# Shaping a nanobody against Ycf54

The target is Ycf54 from the coralline red algae (Corallinales): MKRYYFLIATTDFLFFQEPIEEILRERMRHYLSIEKSLDFCLTTNLDFLDTPSLKQIKENIVTPSAAVVSLNPKFIDWLKLRVRYGITGSFTSLSFQQQNSILLVS

The starting binder is a nanobody of 118 residues: EVQLQESGGGLVQAGGSLRLSCAASGSVSSILYGGWYRQAPGKQREVVAVIFRSGRTFYVDSVKGRFTISRDNAKNTVYLQMNSLKPEDTAVYYCNVLVSGPGGRNEWGKGTLVTVSS

The two are predicted to dock like this:
Amino acid sequence: MKRYYFLIATTDFLFFQEPIEEILRERMRHYLSIEKSLDFCLTTNLDFLDTPSLKQIKENIVTPSAAVVSLNPKFIDWLKLRVRYGITGSFTSLSFQQQNSILLVS
Amino acid sequence: EVQLQESGGGLVQAGGSLRLSCAASGSVSSILYGGWYRQAPGKQREVVAVIFRSGRTFYVDSVKGRFTISRDNAKNTVYLQMNSLKPEDTAVYYCNVLVSGPGGRNEWGKGTLVTVSS
């Protein structure tokens, strides 16, 4: 079981704002340069909010939304500070990696 | 509901080329980003290439200069041109696209086998 950290924002913000794409590409390039497996993804699948601890967040999502999800809490914290937007949190899962293969575990 | 169909895999000799296609159908307004991933027997699925909404791309180092990802927005299709194939490229290749529209989510294809013989 692993703990995942997320930032949720509108689909428009996450996909149509060029700085987000560049941040994610540079993060992927950085991980390759240090031979580290990728540990984040960008997804519109928010089923991880279907837990009791995250029910309040799920109920407050009223627009099409997406998430950056990562095993690295410092990346999510940094991302939140950089974009000054979105809802952050965490969850545990046994199955999330199998459903979202962009996340790699070393 | 969205469905993905990969095609273009097969058996090829080392040094050969293949072009994979991943067509999204169903309730698709657009592809927000797309990628190709591969899984060799007994290994975890790994990223091969990603193309973002802007058209900018990312490649794993082992395929740079040999593989090219592209997209056709009118056909809602993502392509992977694979040149100078090596036996190490043998794997099941999966596309994953993030789509907009009703029920938008990351969708995975069923996979297409690429076998590169020495």

The site on the target includes a helical surface, where nonpolar Phe15, Phe16, Met28 and Leu32 lie among charged Glu21, Arg25 and Arg29. It also takes in Leu42 to Thr44 and a loop running from Gln99 to Ser106.

All structures and outcomes here come from computational prediction, and none is measured. Residues are numbered sequentially along each chain, without an antibody numbering scheme, and every replacement is in the binder.

## Round 1: Phe52→Val

Phe52 in CDR2 rests against the target's Glu21 and Arg25. Does Phe52→Val raise, lower or preserve binding?

It lowers predicted binding sharply, leaving no reliable bound arrangement. Valine may be too short to cover the carbon stems of those charged side chains.

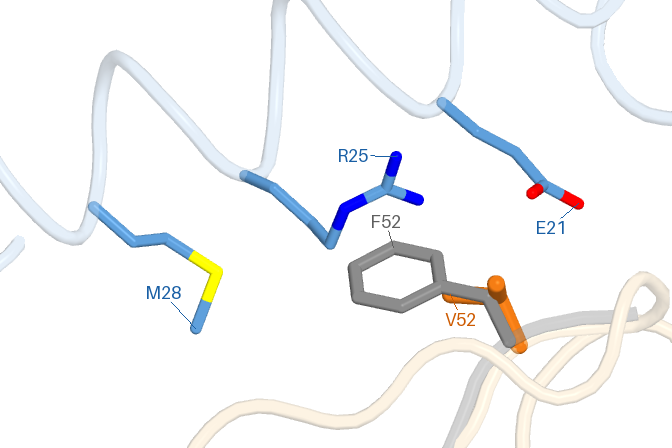
Phe52→Val laid onto the earlier pose, with the old side chain gray, the new one orange, and target Glu21, Arg25 and Met28 blue. Each close-up shows one of several predicted models, with close polar atoms joined by dashes; the description keeps to bonds found in a majority of the models.

## Round 2: Phe58→Trp

Phe58 in CDR2 lies on the target's Met28, Arg29 and Leu32. Is Phe58→Trp a neutral change?

No, it is predicted to be very detrimental. The nanobody finds no convincing placement, perhaps because the double ring crowds the helix.

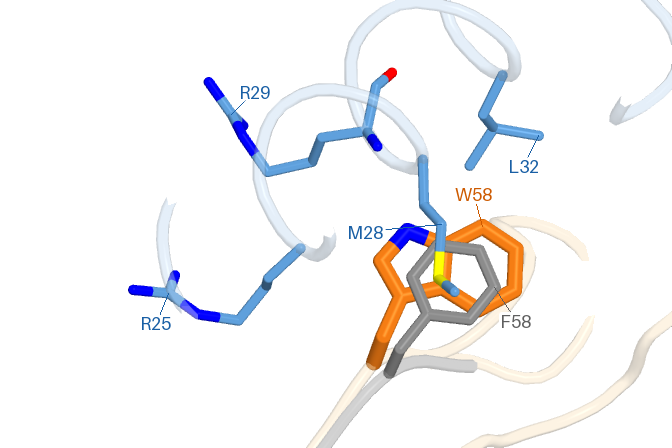
Phe58→Trp beside target Met28, Arg29 and Leu32.

## Round 3: Gly104→Tyr

Gly104 in CDR3 makes a backbone hydrogen bond to the target's Thr44. Before we order Gly104→Tyr, does it hurt binding?

No, it helps greatly in the prediction, and it is carried forward. Tyrosine settles against target Thr11, Phe15 and Phe16, while binder Arg53 gains a hydrogen bond to the backbone of that Phe16. Covering the aromatic patch probably outweighs losing the Thr44 bond and contacts with target Thr43.

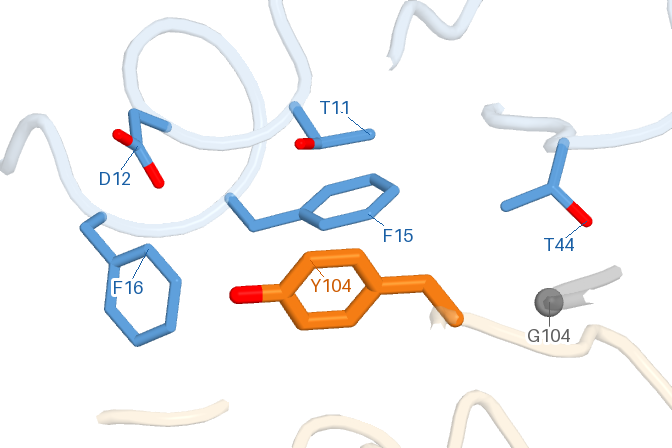
Gly104→Tyr with target Thr11, Phe15, Phe16 and Thr44.

## Round 4: Phe52→Tyr

Return to Phe52, beside the target's Glu21 and Arg25. Will Phe52→Tyr strengthen binding, weaken it or leave it alone?

Predicted binding is far weaker, with no dependable pose. Only a hydroxyl is added, which suggests little tolerance for extra length or polarity at the ring's tip.

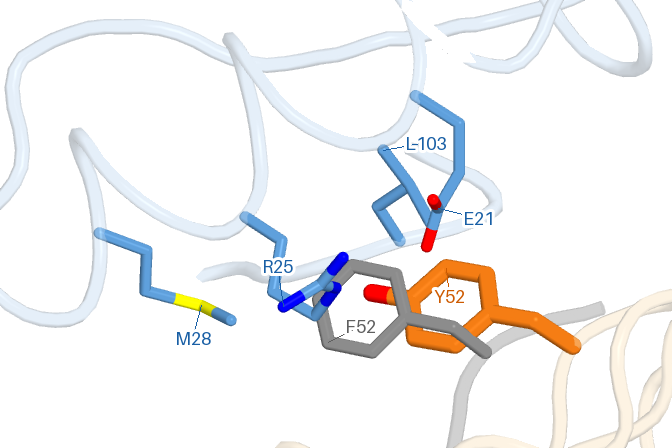
Phe52→Tyr near target Glu21, Arg25 and Leu103.

## Round 5: Leu32→Val, Tyr33→Phe, Arg105→Tyr

In CDR1, Leu32 touches target Phe16, and Tyr33 grazes target Leu14, Phe15, Glu21 and Leu42. Arg105 in CDR3 has no steady partner. Are these three replacements neutral together?

No, computed binding falls steeply. Val32 meets target Phe15 instead, Phe33 rests on target Leu42, and Tyr105 makes no lasting contact. Reduced cover of Phe16 may matter, but no single replacement can be blamed.

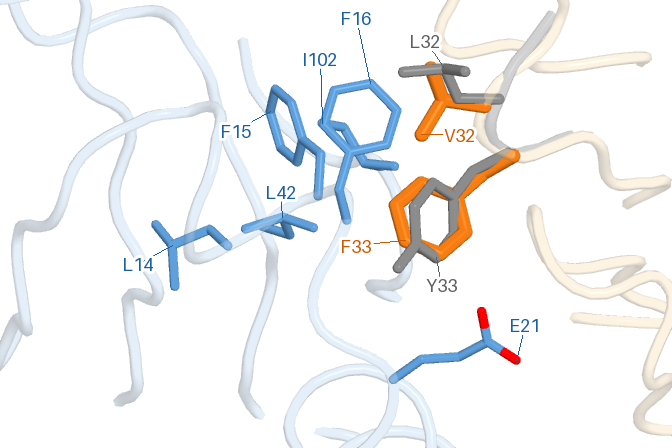
Tyr33→Phe and Leu32→Val with target Phe15, Phe16 and Leu42.

## Round 6: Asn106→Tyr

Asn106 in CDR3 only brushes the target's Thr44 and Ser101. Would ordering Asn106→Tyr cost us binding?

Yes, predicted binding suffers badly, and the complex becomes uncertain. A rigid aromatic ring may be too bulky for this spot.

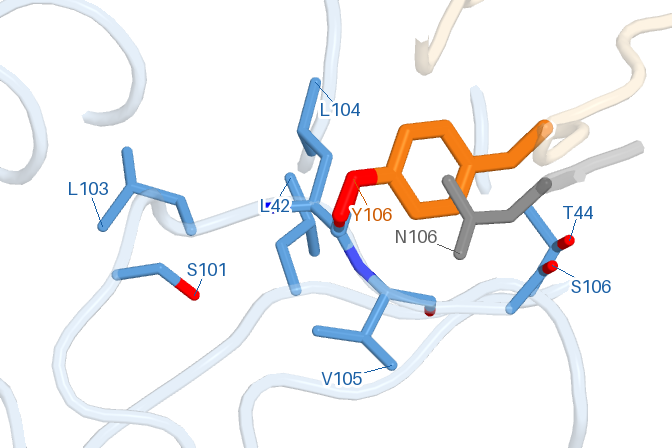
Asn106→Tyr among target Thr44, Ser101 and Leu104.

## Round 7: Leu32→Tyr, Phe58→Tyr, Arg105→Gln

Binder Leu32 contacts target Phe16, Phe58 contacts target Met28, Arg29 and Leu32, and Arg105 has no stable contact. Does replacing all three raise, lower or preserve binding?

It lowers modelled binding greatly. No trustworthy pose emerges, so although either tyrosine might crowd the interface, the cause remains open.

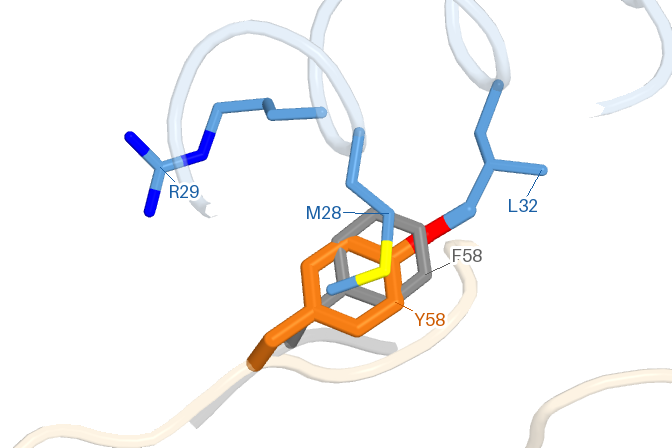
Phe58→Tyr beside target Met28, Arg29 and Leu32.

## Round 8: Arg53→His, Arg56→Lys, Leu98→Tyr

In CDR2, Arg53 hydrogen-bonds to target Glu21 and the backbone of Phe15 and Phe16, while Arg56 lies against the like-charged target Arg25. Leu98 in CDR3 touches target Phe15. Is this combination neutral?

No, it is predicted to be detrimental. His53 still touches Phe16 but loses the hydrogen bonds, Lys56 stays by Arg25, and Tyr98 adds a hydrogen bond to target Thr44. The lost bonds may outweigh the new one, though the replacements are not separated here.

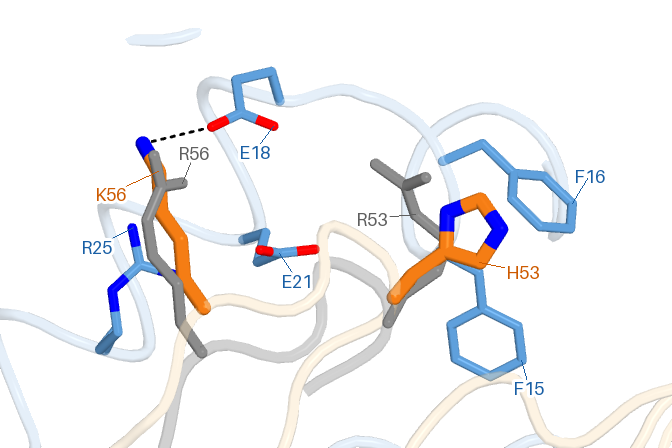
Arg53→His and Arg56→Lys with target Phe15, Phe16, Glu21 and Arg25.

## Round 9: Phe58→Val

Phe58 still covers the target's Met28, Arg29 and Leu32. Before Phe58→Val goes on the order sheet, does it harm binding?

No, predicted binding improves, making this the best design so far. Val58 contacts target Arg25, Met28 and Arg29, and the binder's framework Val47 picks up target Leu32. A smaller side chain plausibly lets the helix sit more snugly.

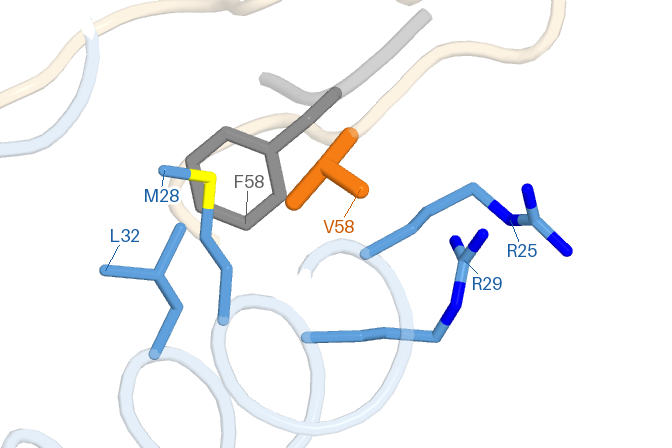
Phe58→Val with target Arg25, Met28, Arg29 and Leu32.

## Round 10: Gly34→Asn, Asn106→Tyr, Glu107→Met

Gly34 in CDR1 and Glu107 in CDR3 lack steady target contacts, while Asn106 now rests on target Ser101. With all three replaced, does binding rise, fall or hold?

It falls a long way in the prediction, with no settled pose. Asn106→Tyr was damaging alone and may suffice to explain this.

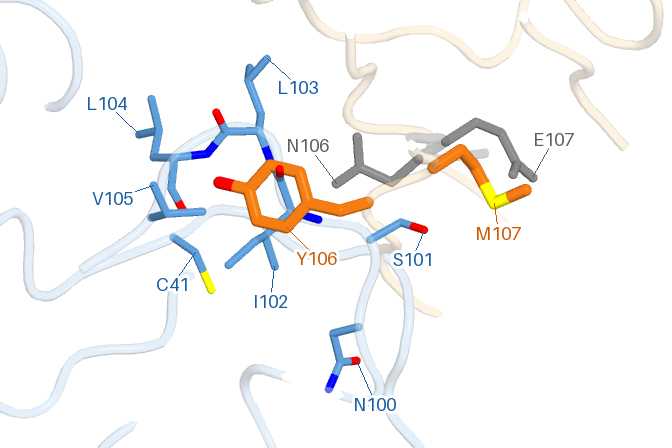
Asn106→Tyr and Glu107→Met laid onto the earlier pose, near target Ser101, Ile102 and Leu104.

## Round 11: Gly34→Lys

Gly34 has no regular partner on the target. Is Gly34→Lys neutral for binding?

No, it is computed to be highly detrimental, and the binder cannot be placed reliably. Contacts do not explain why, though there may be no room for a long, charged side chain.

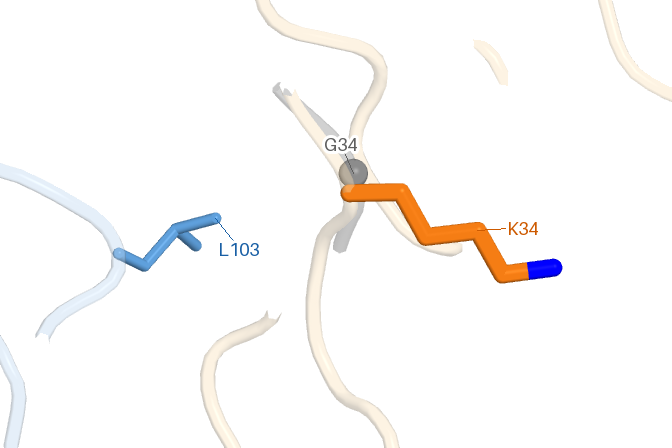
Gly34→Lys laid onto the earlier pose, near target Leu103.

## Round 12: Leu32→Ile, Arg56→Lys, Asn106→Ile

Binder Leu32 touches target Phe15 and Phe16, Arg56 adjoins target Arg25, and Asn106 meets target Ser101. If we order these three replacements, does binding suffer?

No, predicted binding improves, and all three are carried forward. Ile32 keeps Phe16, Lys56 remains beside Arg25, and Ile106 reaches target Thr43, Thr44, Leu104, Val105 and Ser106. Binder Tyr33, Tyr37 and Phe52 also gain contacts with target residues 102 to 104. Better nonpolar packing along that loop is a likely reason, but the credit belongs to the set.

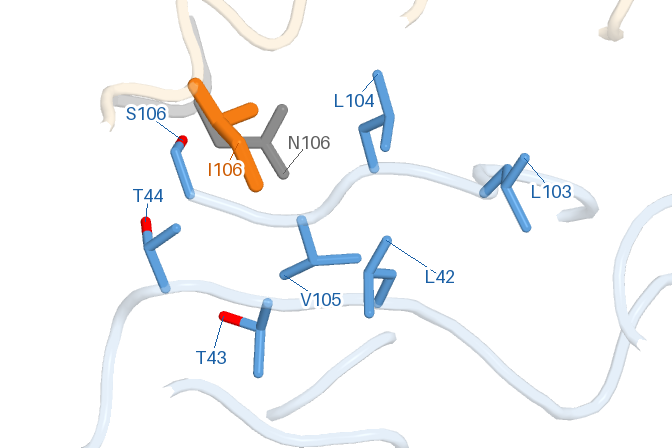
Asn106→Ile among target Thr43, Thr44, Leu104, Val105 and Ser106.

## Round 13: Phe52→Asp

Phe52 now touches target Leu103 as well as Glu21 and Arg25. Does Phe52→Asp raise, lower or preserve binding?

It lowers predicted binding. Salt bridges form from Asp52 to target Arg25 and from binder Arg53 to target Glu21, but binder Ile32 and Arg53 both let go of target Phe16. The charge pairs apparently cannot repay the lost packing.

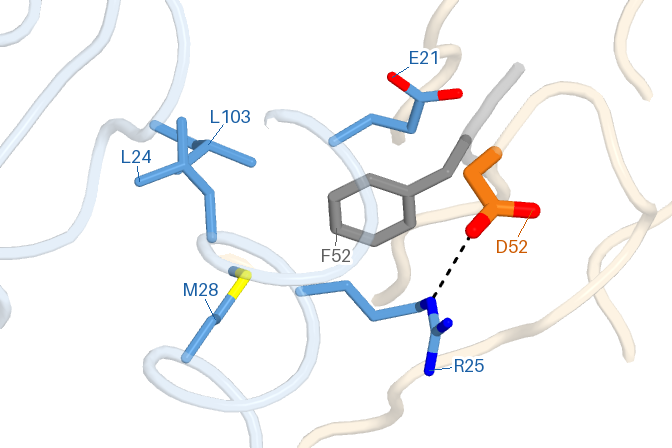
Phe52→Asp with target Glu21, Arg25 and Leu103.

## Round 14: Phe52→Thr

Take the same ring, against target Glu21, Arg25 and Leu103. Is Phe52→Thr a neutral change?

No, modelled binding weakens. Thr52 hydrogen-bonds to Glu21 and touches target Ser106, but gives up Arg25 and Leu103. Together with valine, tyrosine and aspartate, this suggests that the position suits a plain, nonpolar ring.

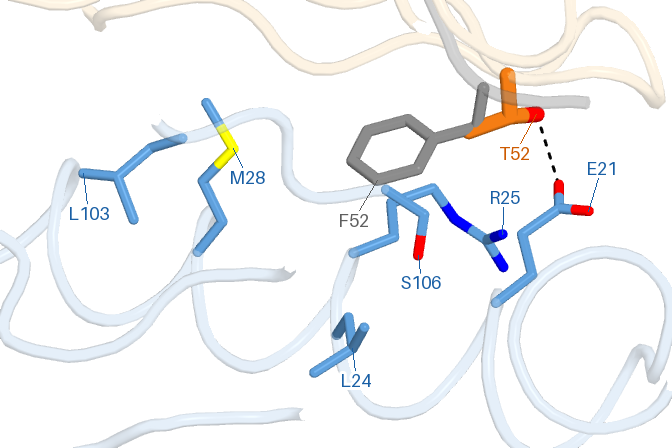
Phe52→Thr with target Glu21, Arg25, Leu103 and Ser106.

## Round 15: Leu98→Pro

Leu98 lies against the target's Phe15 and Leu104. Before we order Leu98→Pro, should we expect it to hurt?

Yes, predicted binding suffers greatly. Pro98 retains only Phe15, and binder Tyr33, Tyr37 and Phe52 lose contacts with the target loop. Proline's constrained backbone may distort CDR3 and unsettle the surrounding interface.

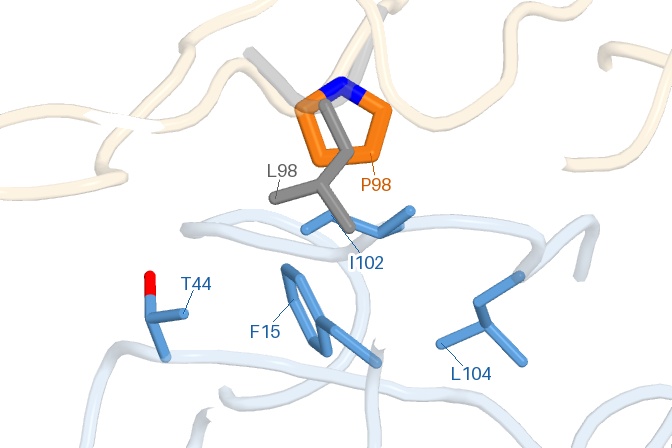
Leu98→Pro near target Phe15, Ile102 and Leu104.

## Round 16: Ile106→Leu

Ile106 nestles among target Thr43, Thr44, Leu104, Val105 and Ser106. Does Ile106→Leu strengthen, weaken or maintain binding?

It weakens computed binding. Leu106 keeps only Thr43, and binder Leu98 loses target Leu104. Since the two side chains are isomers, the position of the branch probably matters.

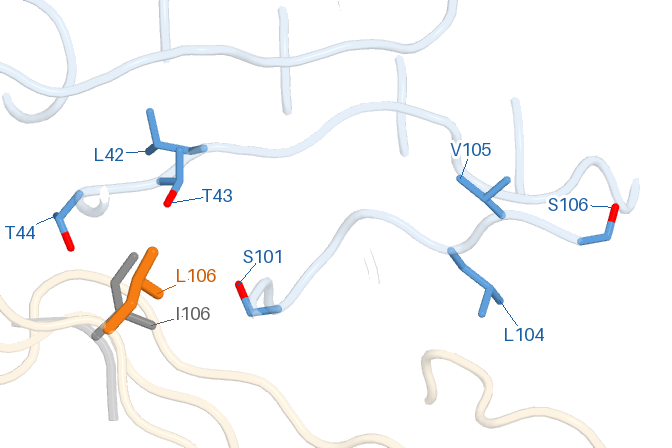
Ile106→Leu with target Thr43, Thr44 and Leu104.

## Round 17: Leu98→Gly

Consider Leu98 again, bridging target Phe15 and Leu104. Is Leu98→Gly neutral?

No, predicted binding declines. Glycine makes no steady contact, and binder Tyr33 and Asn96 lose target Leu104, although binder Ile32 and Ile106 pick up Phe15. Both glycine and proline loosen the target loop's contacts, suggesting that leucine helps hold it in place.

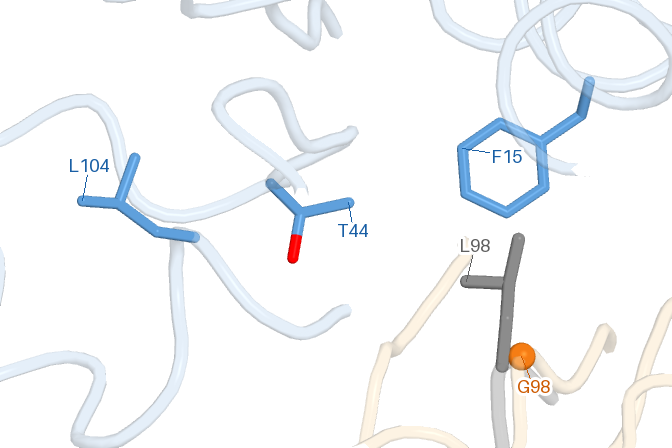
Leu98→Gly near target Phe15, Thr44 and Leu104.

## Round 18: Val58→Phe

Val58 sits against the target's Arg25, Met28 and Arg29. Would putting Val58→Phe on the order sheet hurt binding?

Yes, predicted binding drops steeply. The ring trades Arg25 for target Leu32, binder Val50 loses target Met28, and binder Arg53 loses its hydrogen bond to target Phe16. The bulk seems to shift CDR2, consistent with the earlier gain from valine.

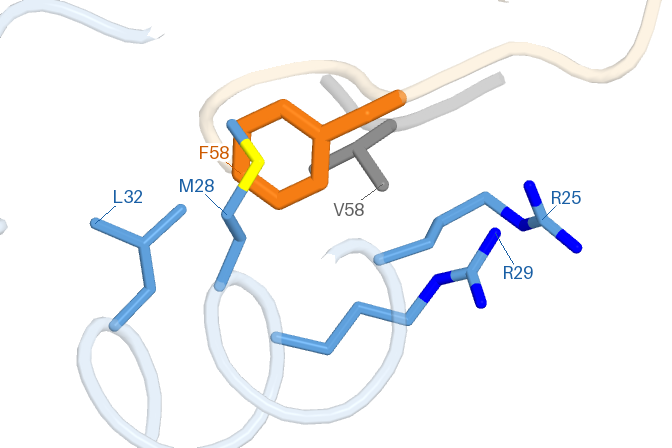
Val58→Phe with target Arg25, Met28, Arg29 and Leu32.

## What does this target want?

The best design overall comes from round 12: EVQLQESGGGLVQAGGSLRLSCAASGSVSSIIYGGWYRQAPGKQREVVAVIFRSGKTVYVDSVKGRFTISRDNAKNTVYLQMNSLKPEDTAVYYCNVLVSGPGYRIEWGKGTLVTVSS

It carries Leu32→Ile, Arg56→Lys, Phe58→Val, Gly104→Tyr and Asn106→Ile. Its interface is modelled with confidence, and its predicted binding is far better than the starting nanobody's.

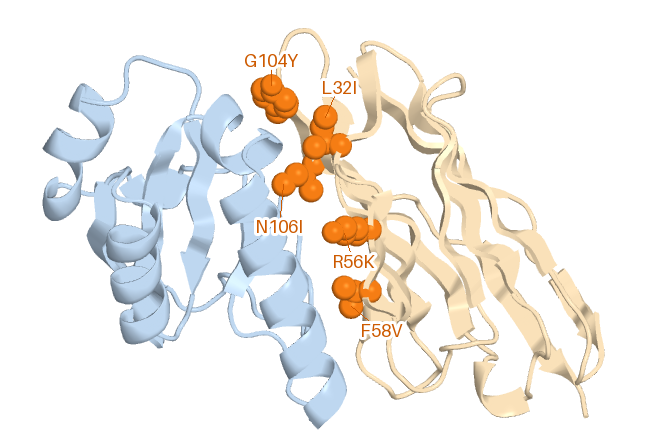
The whole final complex, with the target pale blue, the binder pale orange and side chains that differ from the start as orange spheres.

The predictions favor nonpolar surfaces with closely matched shapes. Over the target's Phe15 and Phe16, they favor tyrosine at binder position 104, supported by an aliphatic residue at 32 and the hydrogen bonding of Arg53. Along the target surface from Glu21 to Leu32, they favor phenylalanine at binder position 52 and compact valine at 58. At the target loop around Leu104, they favor the binder's Leu98 and the β-branched Ile106.

In the binder, the predictions disfavor aromatic bulk at 58 or 106, proline or glycine at 98, and lysine in place of Gly34. They also argue against trading the ring of Phe52 for a salt bridge or hydrogen bond, even with charged target residues right beside it.